The target is the tRNA threonylcarbamoyladenosine biosynthesis protein TsaE from Candidatus Gottesmanbacteria.

Target sequence: MPVYITNNQRQTFDLGKKLAPSLQGREVLALYGELGAGKTSLISGIINYFIPSKRVLSPTFIIVRHYYPRNKPVKKIIHADLYRLNKLIEISGLGLTEYFNNPSTVMLIEWADRMKKLLPTKRTDIFFKIKSENTREIKIEFNSLNPLN

Starting minibinder sequence: MSEMERELRRAMREFIRELRESKDTRELYRALSEFNERVSRILHRYGADDDVFIVVQRLAYLLLKSMRRGRDAFDDQLAYLSRHYPQYIDLD

Modelled complex:
Amino acid sequence: MPVYITNNQRQTFDLGKKLAPSLQGREVLALYGELGAGKTSLISGIINYFIPSKRVLSPTFIIVRHYYPRNKPVKKIIHADLYRLNKLIEISGLGLTEYFNNPSTVMLIEWADRMKKLLPTKRTDIFFKIKSENTREIKIEFNSLNPLN
Amino acid sequence: MSEMERELRRAMREFIRELRESKDTRELYRALSEFNERVSRILHRYGADDDVFIVVQRLAYLLLKSMRRGRDAFDDQLAYLSRHYPQYIDLD
């Protein structure tokens, strides 16, 4: 279970770019952590591996966003940010569970603890902790059955 | 008006219809999620800037939130947004 220390936003972005080549489709990455802990920076690195130079903004105002990489086994990336949703009926309405077994789709979920039991058992959990002003601890856990906050 | 804007207006019109037909909160958020996917696909086809995506999605979210407050609030919000964003919202 790898643990990474990053000392600025660029290093968190670069970590995302380093992780992205291992994504082949069907992966669900559940991200947990406080506002400003680096979740969107890591996601930006992942997306920029597949779509270079893409500006990735936090979808806090935009609950779900779809991206369409070209010429790769991954044909769709779904970035969801559940920050504004706290009721399961709102979240279930988004239909995210319908993509969990799609062979060419990668799903990146911020504030994933709000999914509760809707999260699939086969997933990657990524936990962000703020260690200091510029330092983040990023812990990656495969095959988690229950997310921890 | 560009072809992309015509497609976005059509997607918005369908979203508005779906909000009006929705029976509960789950259906409202289903409509939003499907709208987000349609817009993402349109903008990808045309290679559009993320700023267009942000504006259009913010309008959709405002409409959804107003519908949760009731049909009168929705109608008021829709009238306001159609006057200020005619490139994306068409009442006709």

All structures and binding effects described here are computed estimates that await experimental confirmation.

The first candidate carries F53K, in the binder's third helix, where F53 rests against target I62 and R65. Under this mutation, predicted affinity falls sharply. No reliable bound arrangement emerges, probably because lysine removes an aromatic surface from I62 and brings a positive charge near R65.

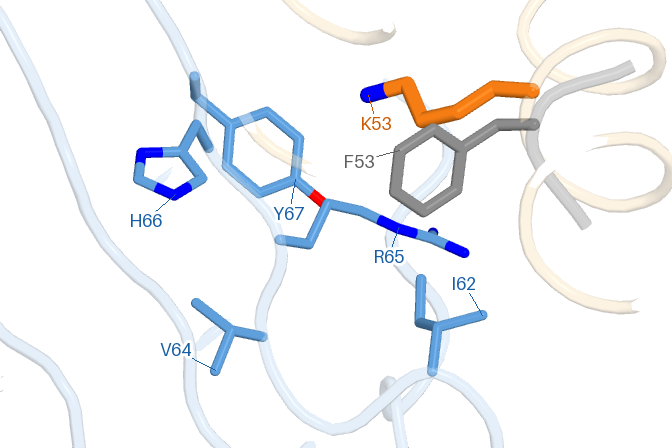
F53K beside target I62, V64, R65 and H66, with the old side chain gray, the new one orange and target residues blue. Here and below, any dashes link polar atoms that lie close in one sampled model; the text goes by what most predictions agree on, which may be fewer bonds.

Consider D50E/I54A, in the same helix. Binder D50 forms salt bridges with target K54 and R65, while I54 contacts target L57. Relative to the starting design, predicted affinity is raised. E50 keeps the salt bridges and lies along target K54 and L57, while A54 only grazes I62. The longer acid may take over the contact with L57, although the mutations cannot be credited separately. Both are carried forward.

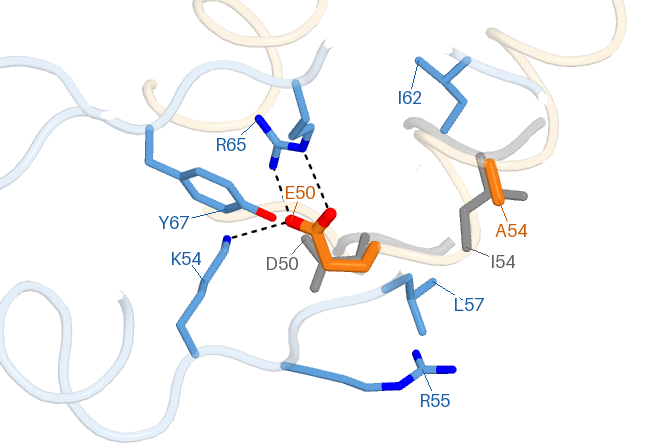
D50E/I54A with target K54, R55, L57, I62 and R65.

In A48V/D51A, the binder's loop residue A48 has no stable target contact, whereas D51, in the third helix, pairs with target R55. The predicted binding outlook is strongly negative. V48 merely brushes target K54, A51 contacts nothing consistently, and binder D49 also loses its salt bridge to R55. Leaving that arginine without its acidic partners is a plausible cause, though the valine may contribute.

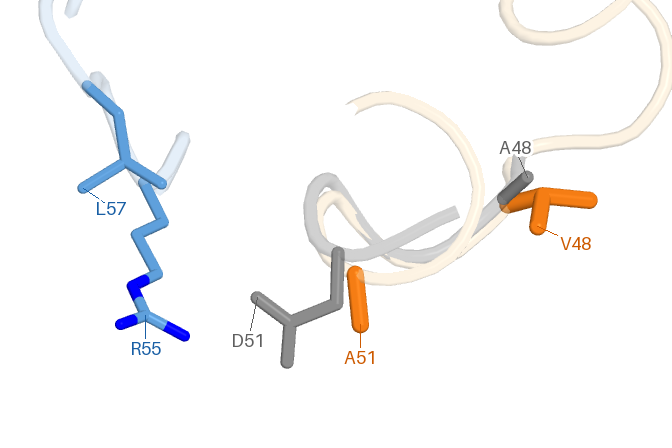
A48V/D51A with target R55 and L57.

R26L/S40L alters the second helix, where R26 touches target I89 and S40 hydrogen-bonds to target R65 and the backbone of H66. Under this pair, predicted affinity drops steeply. The complex can no longer be modelled with confidence. Leucine cannot make serine's side-chain hydrogen bonds and may crowd the target backbone, but this candidate does not separate the two mutations.

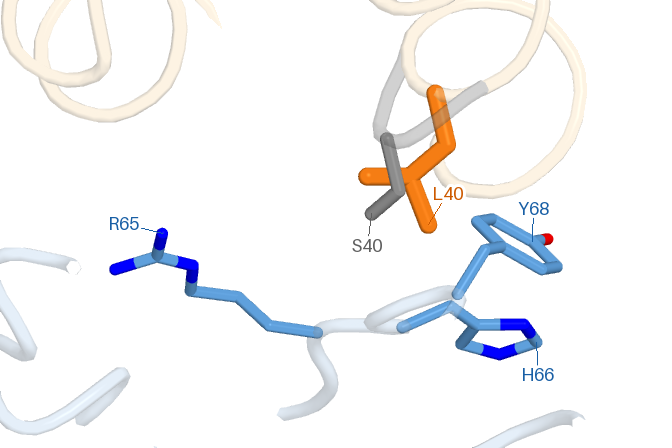
S40L with target R65, H66 and Y68.

Consider D51E, which lengthens the binder acid paired with target R55. Against the best design so far, predicted affinity rises. The salt bridge persists, and both E51 and E50 now lie against R55, although some contacts with target I62 lapse. The extra methylene may let the acid meet the arginine more comfortably. D51E is retained.

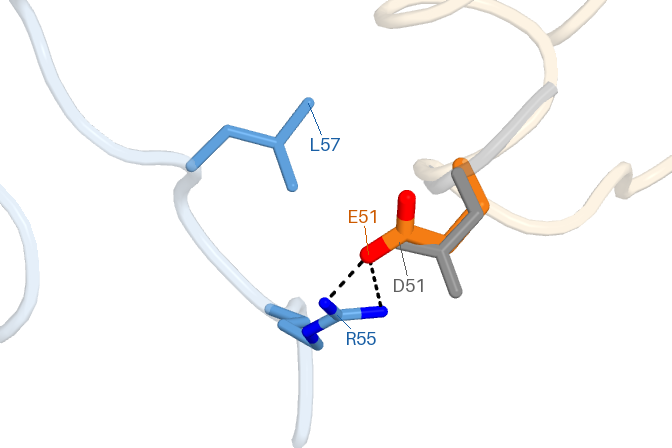
D51E with target R55 and L57.

N36S changes a second-helix residue that hydrogen-bonds to the backbone of target V64. The predicted outlook for binding is positive. Serine preserves that bond and fits against target I62 and V64, while binder L32 and F35 reach I62 and F53 reaches L57. A smaller side chain seems to let the hydrophobic surfaces close together, outweighing lost contacts such as the D49 salt bridge to target R55. N36S joins the best design so far.

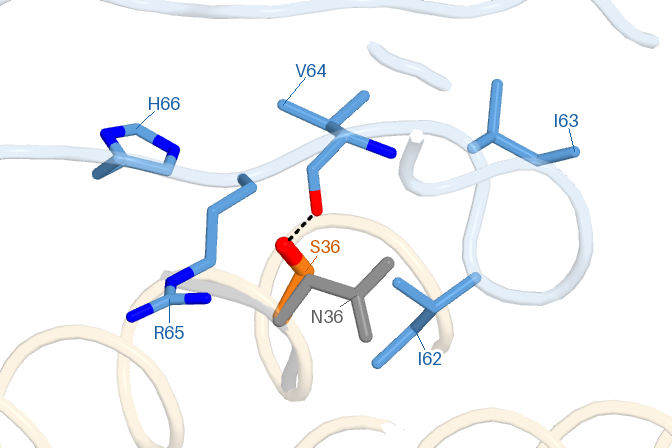
N36S with target I62, I63, V64, R65 and H66.

Y61F removes the hydroxyl from a third-helix tyrosine that lies against target F61. Under this mutation, predicted affinity holds steady. The new ring keeps that contact and also touches target R84, suggesting that the hydroxyl contributes little. The tyrosine stays.

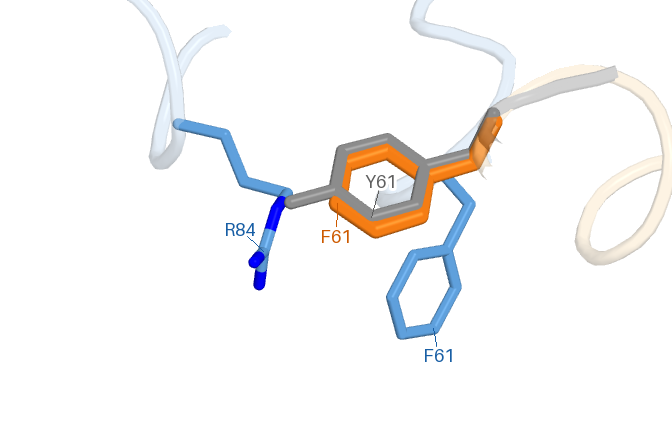
Binder Y61F with target F61 and R84.

Consider E37N, in the second helix, where E37 contacts target H66, forms a salt bridge with K76 and hydrogen-bonds to Y99. Predicted affinity is lowered. Asparagine still touches H66 and finds a hydrogen bond to Y68, but gives up K76 and Y99, while binder L32, F35 and S36 lose their packing against I62. The site appears to need glutamate's charge, reach or both.

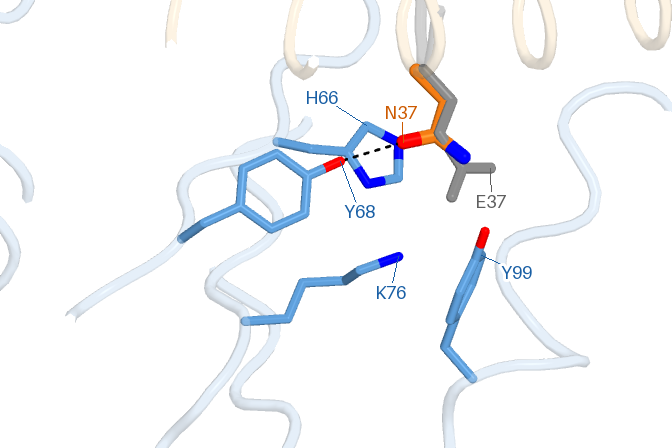
E37N with target H66, Y68, K76 and Y99.

Y29F/L43E changes two second-helix residues: Y29 sits against target L85, E90, G93 and L94, and L43 is in marginal contact with R65. The predicted binding outlook is negative. F29 keeps the tyrosine's partners and E43 gains a salt bridge to R65, yet binder L32, F35 and S36 again withdraw from I62. Either mutation could be responsible, and the added charge pair does not ensure a net gain.

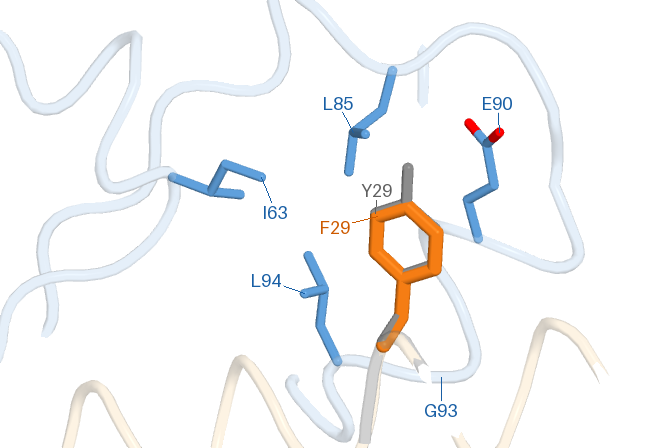
Y29F with target I63, L85, E90, G93 and L94.

S33G removes a second-helix side chain that touches target L94 and hydrogen-bonds to its backbone. Under this mutation, predicted affinity is essentially unchanged. Glycine hardly reaches L94, and binder R30 loses its salt bridge to target E98, while Y61 gains contact with R84. These contacts do not readily explain the tolerance, and serine is kept.

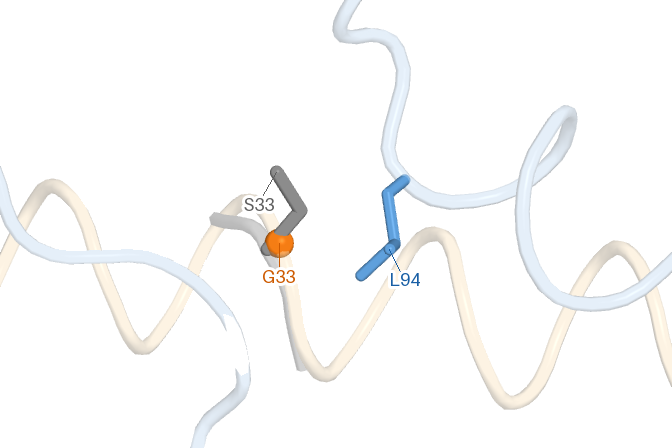
S33G with target L94.

Consider R26L/E37N, which replaces the binder arginine beside target I89 and the glutamate engaging H66, K76 and Y99. Predicted affinity is reduced. L26 still contacts I89, and the other changes mirror E37N alone, so position 37 probably accounts for the decline. The tolerable fit of L26 also points to S40L as the likelier cause of the earlier collapse, although the background differs.

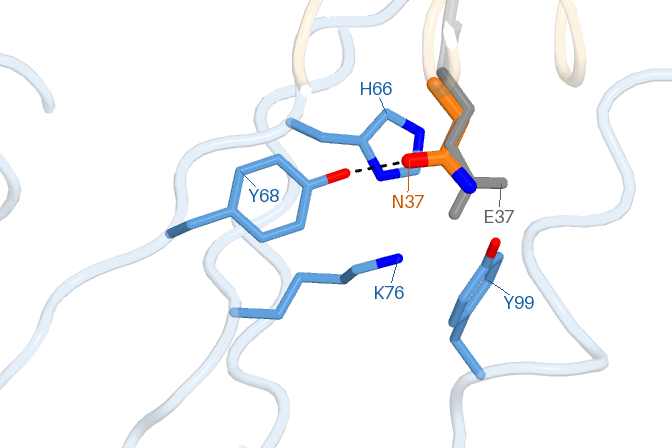
E37N, made together with R26L, near target H66, Y68, K76 and Y99.

Y29G/L43E removes the binder ring that covers target L85, E90, G93 and L94, and again replaces the leucine near R65. The predicted outlook is strongly negative. G29 makes only faint contacts, and E43 pairs with target K54 and R65 while binder E50 loses K54, R55 and L57. Because Y29F/L43E shares the glutamate and suffers less, the additional loss traces to position 29, probably through missing packing and glycine's weakening of the helix.

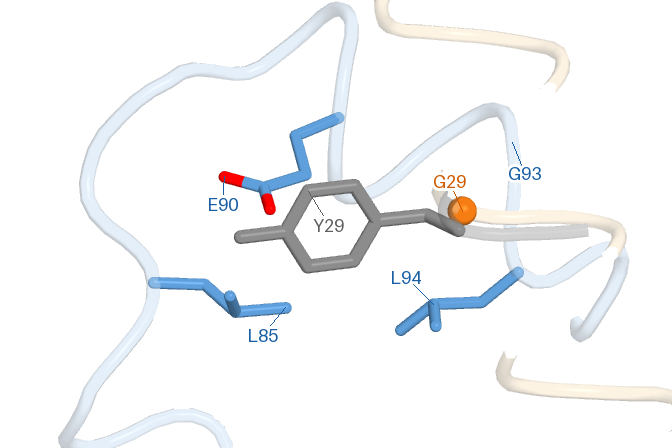
Y29G with target L85, E90, G93 and L94.

A60V enlarges a third-helix residue that touches target I62. Under this mutation, predicted affinity stays about level. Valine keeps the contact, and binder Y61 reaches target R84, but others lapse, including R58 with target F61 and R68 with target E90. The added bulk seems to be accommodated without benefit, and alanine remains.

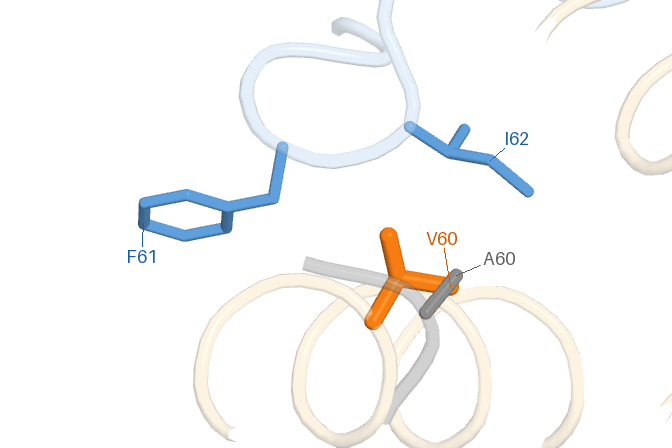
A60V with target F61 and I62.

Consider R41K, at a second-helix position that lies against target Y68 and near the like charge of K76. Predicted affinity is neither raised nor lowered. Lysine still contacts Y68 and is no longer close to K76, so that repulsion was probably minor. The mutation is not adopted.

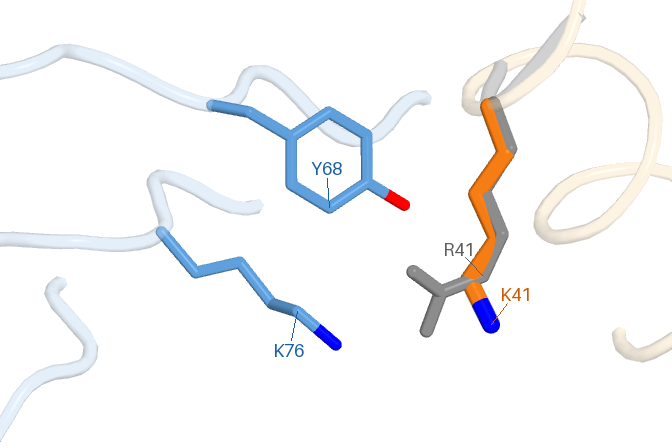
R41K with target Y68 and K76.

Q57M replaces a third-helix glutamine that hydrogen-bonds to the backbone of target S58, T60, F61 and I62 and nestles against P59. The predicted binding outlook is negative. Methionine only skims F61 and I62, and binder L32, F35 and S36 lose their packing with I62. Although similar in size, it lacks the amide that probably anchors this target loop.

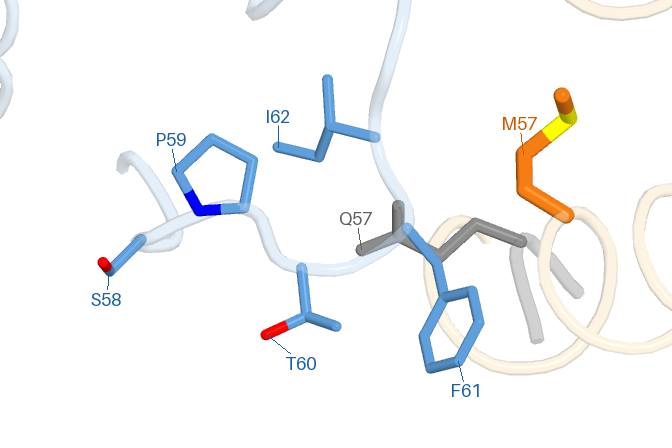
Q57M with target S58, P59, T60, F61 and I62.

The best design overall carries N36S/D50E/D51E/I54A. Its interface is modelled with confidence, and its predicted binding is far better than that of the starting design.

Final sequence: MSEMERELRRAMREFIRELRESKDTRELYRALSEFSERVSRILHRYGADEEVFAVVQRLAYLLLKSMRRGRDAFDDQLAYLSRHYPQYIDLD

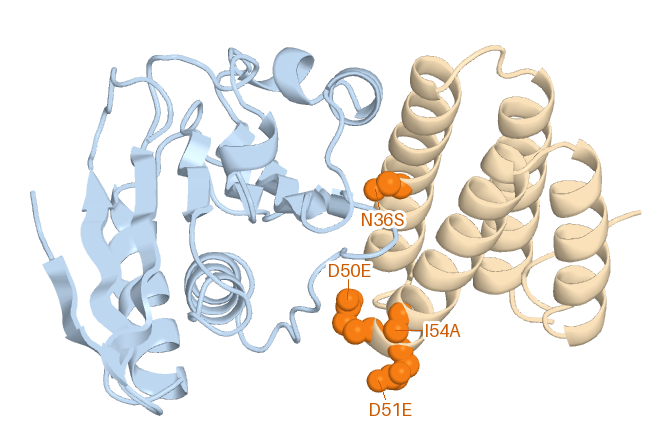
The final complex, with the target pale blue, the binder pale orange and side chains that differ from the start as orange spheres.

The predictions favor a binder that encloses target I62 with hydrophobic side chains, notably F53, supported by L32, F35 and A60. Around this core, they favor polar groups that meet the target backbone: glutamine at binder position 57, and small serines at 36 and 40. Glutamates at 50 and 51 suit the basic patch of target K54, R55 and R65, while another at 37 serves K76 and Y99. Binder position 29 appears to need a large ring over target L85 and L94. The tested changes at 33, 41, 60 and 61 make little predicted difference. The predictions disfavor a positive charge at 53, loss of the amide at 57, loss of the acid at 37 and glycine at 29. On the less direct evidence of paired mutations, they also argue against bulk at 40, an added acid at 43 and removal of the acid at 51.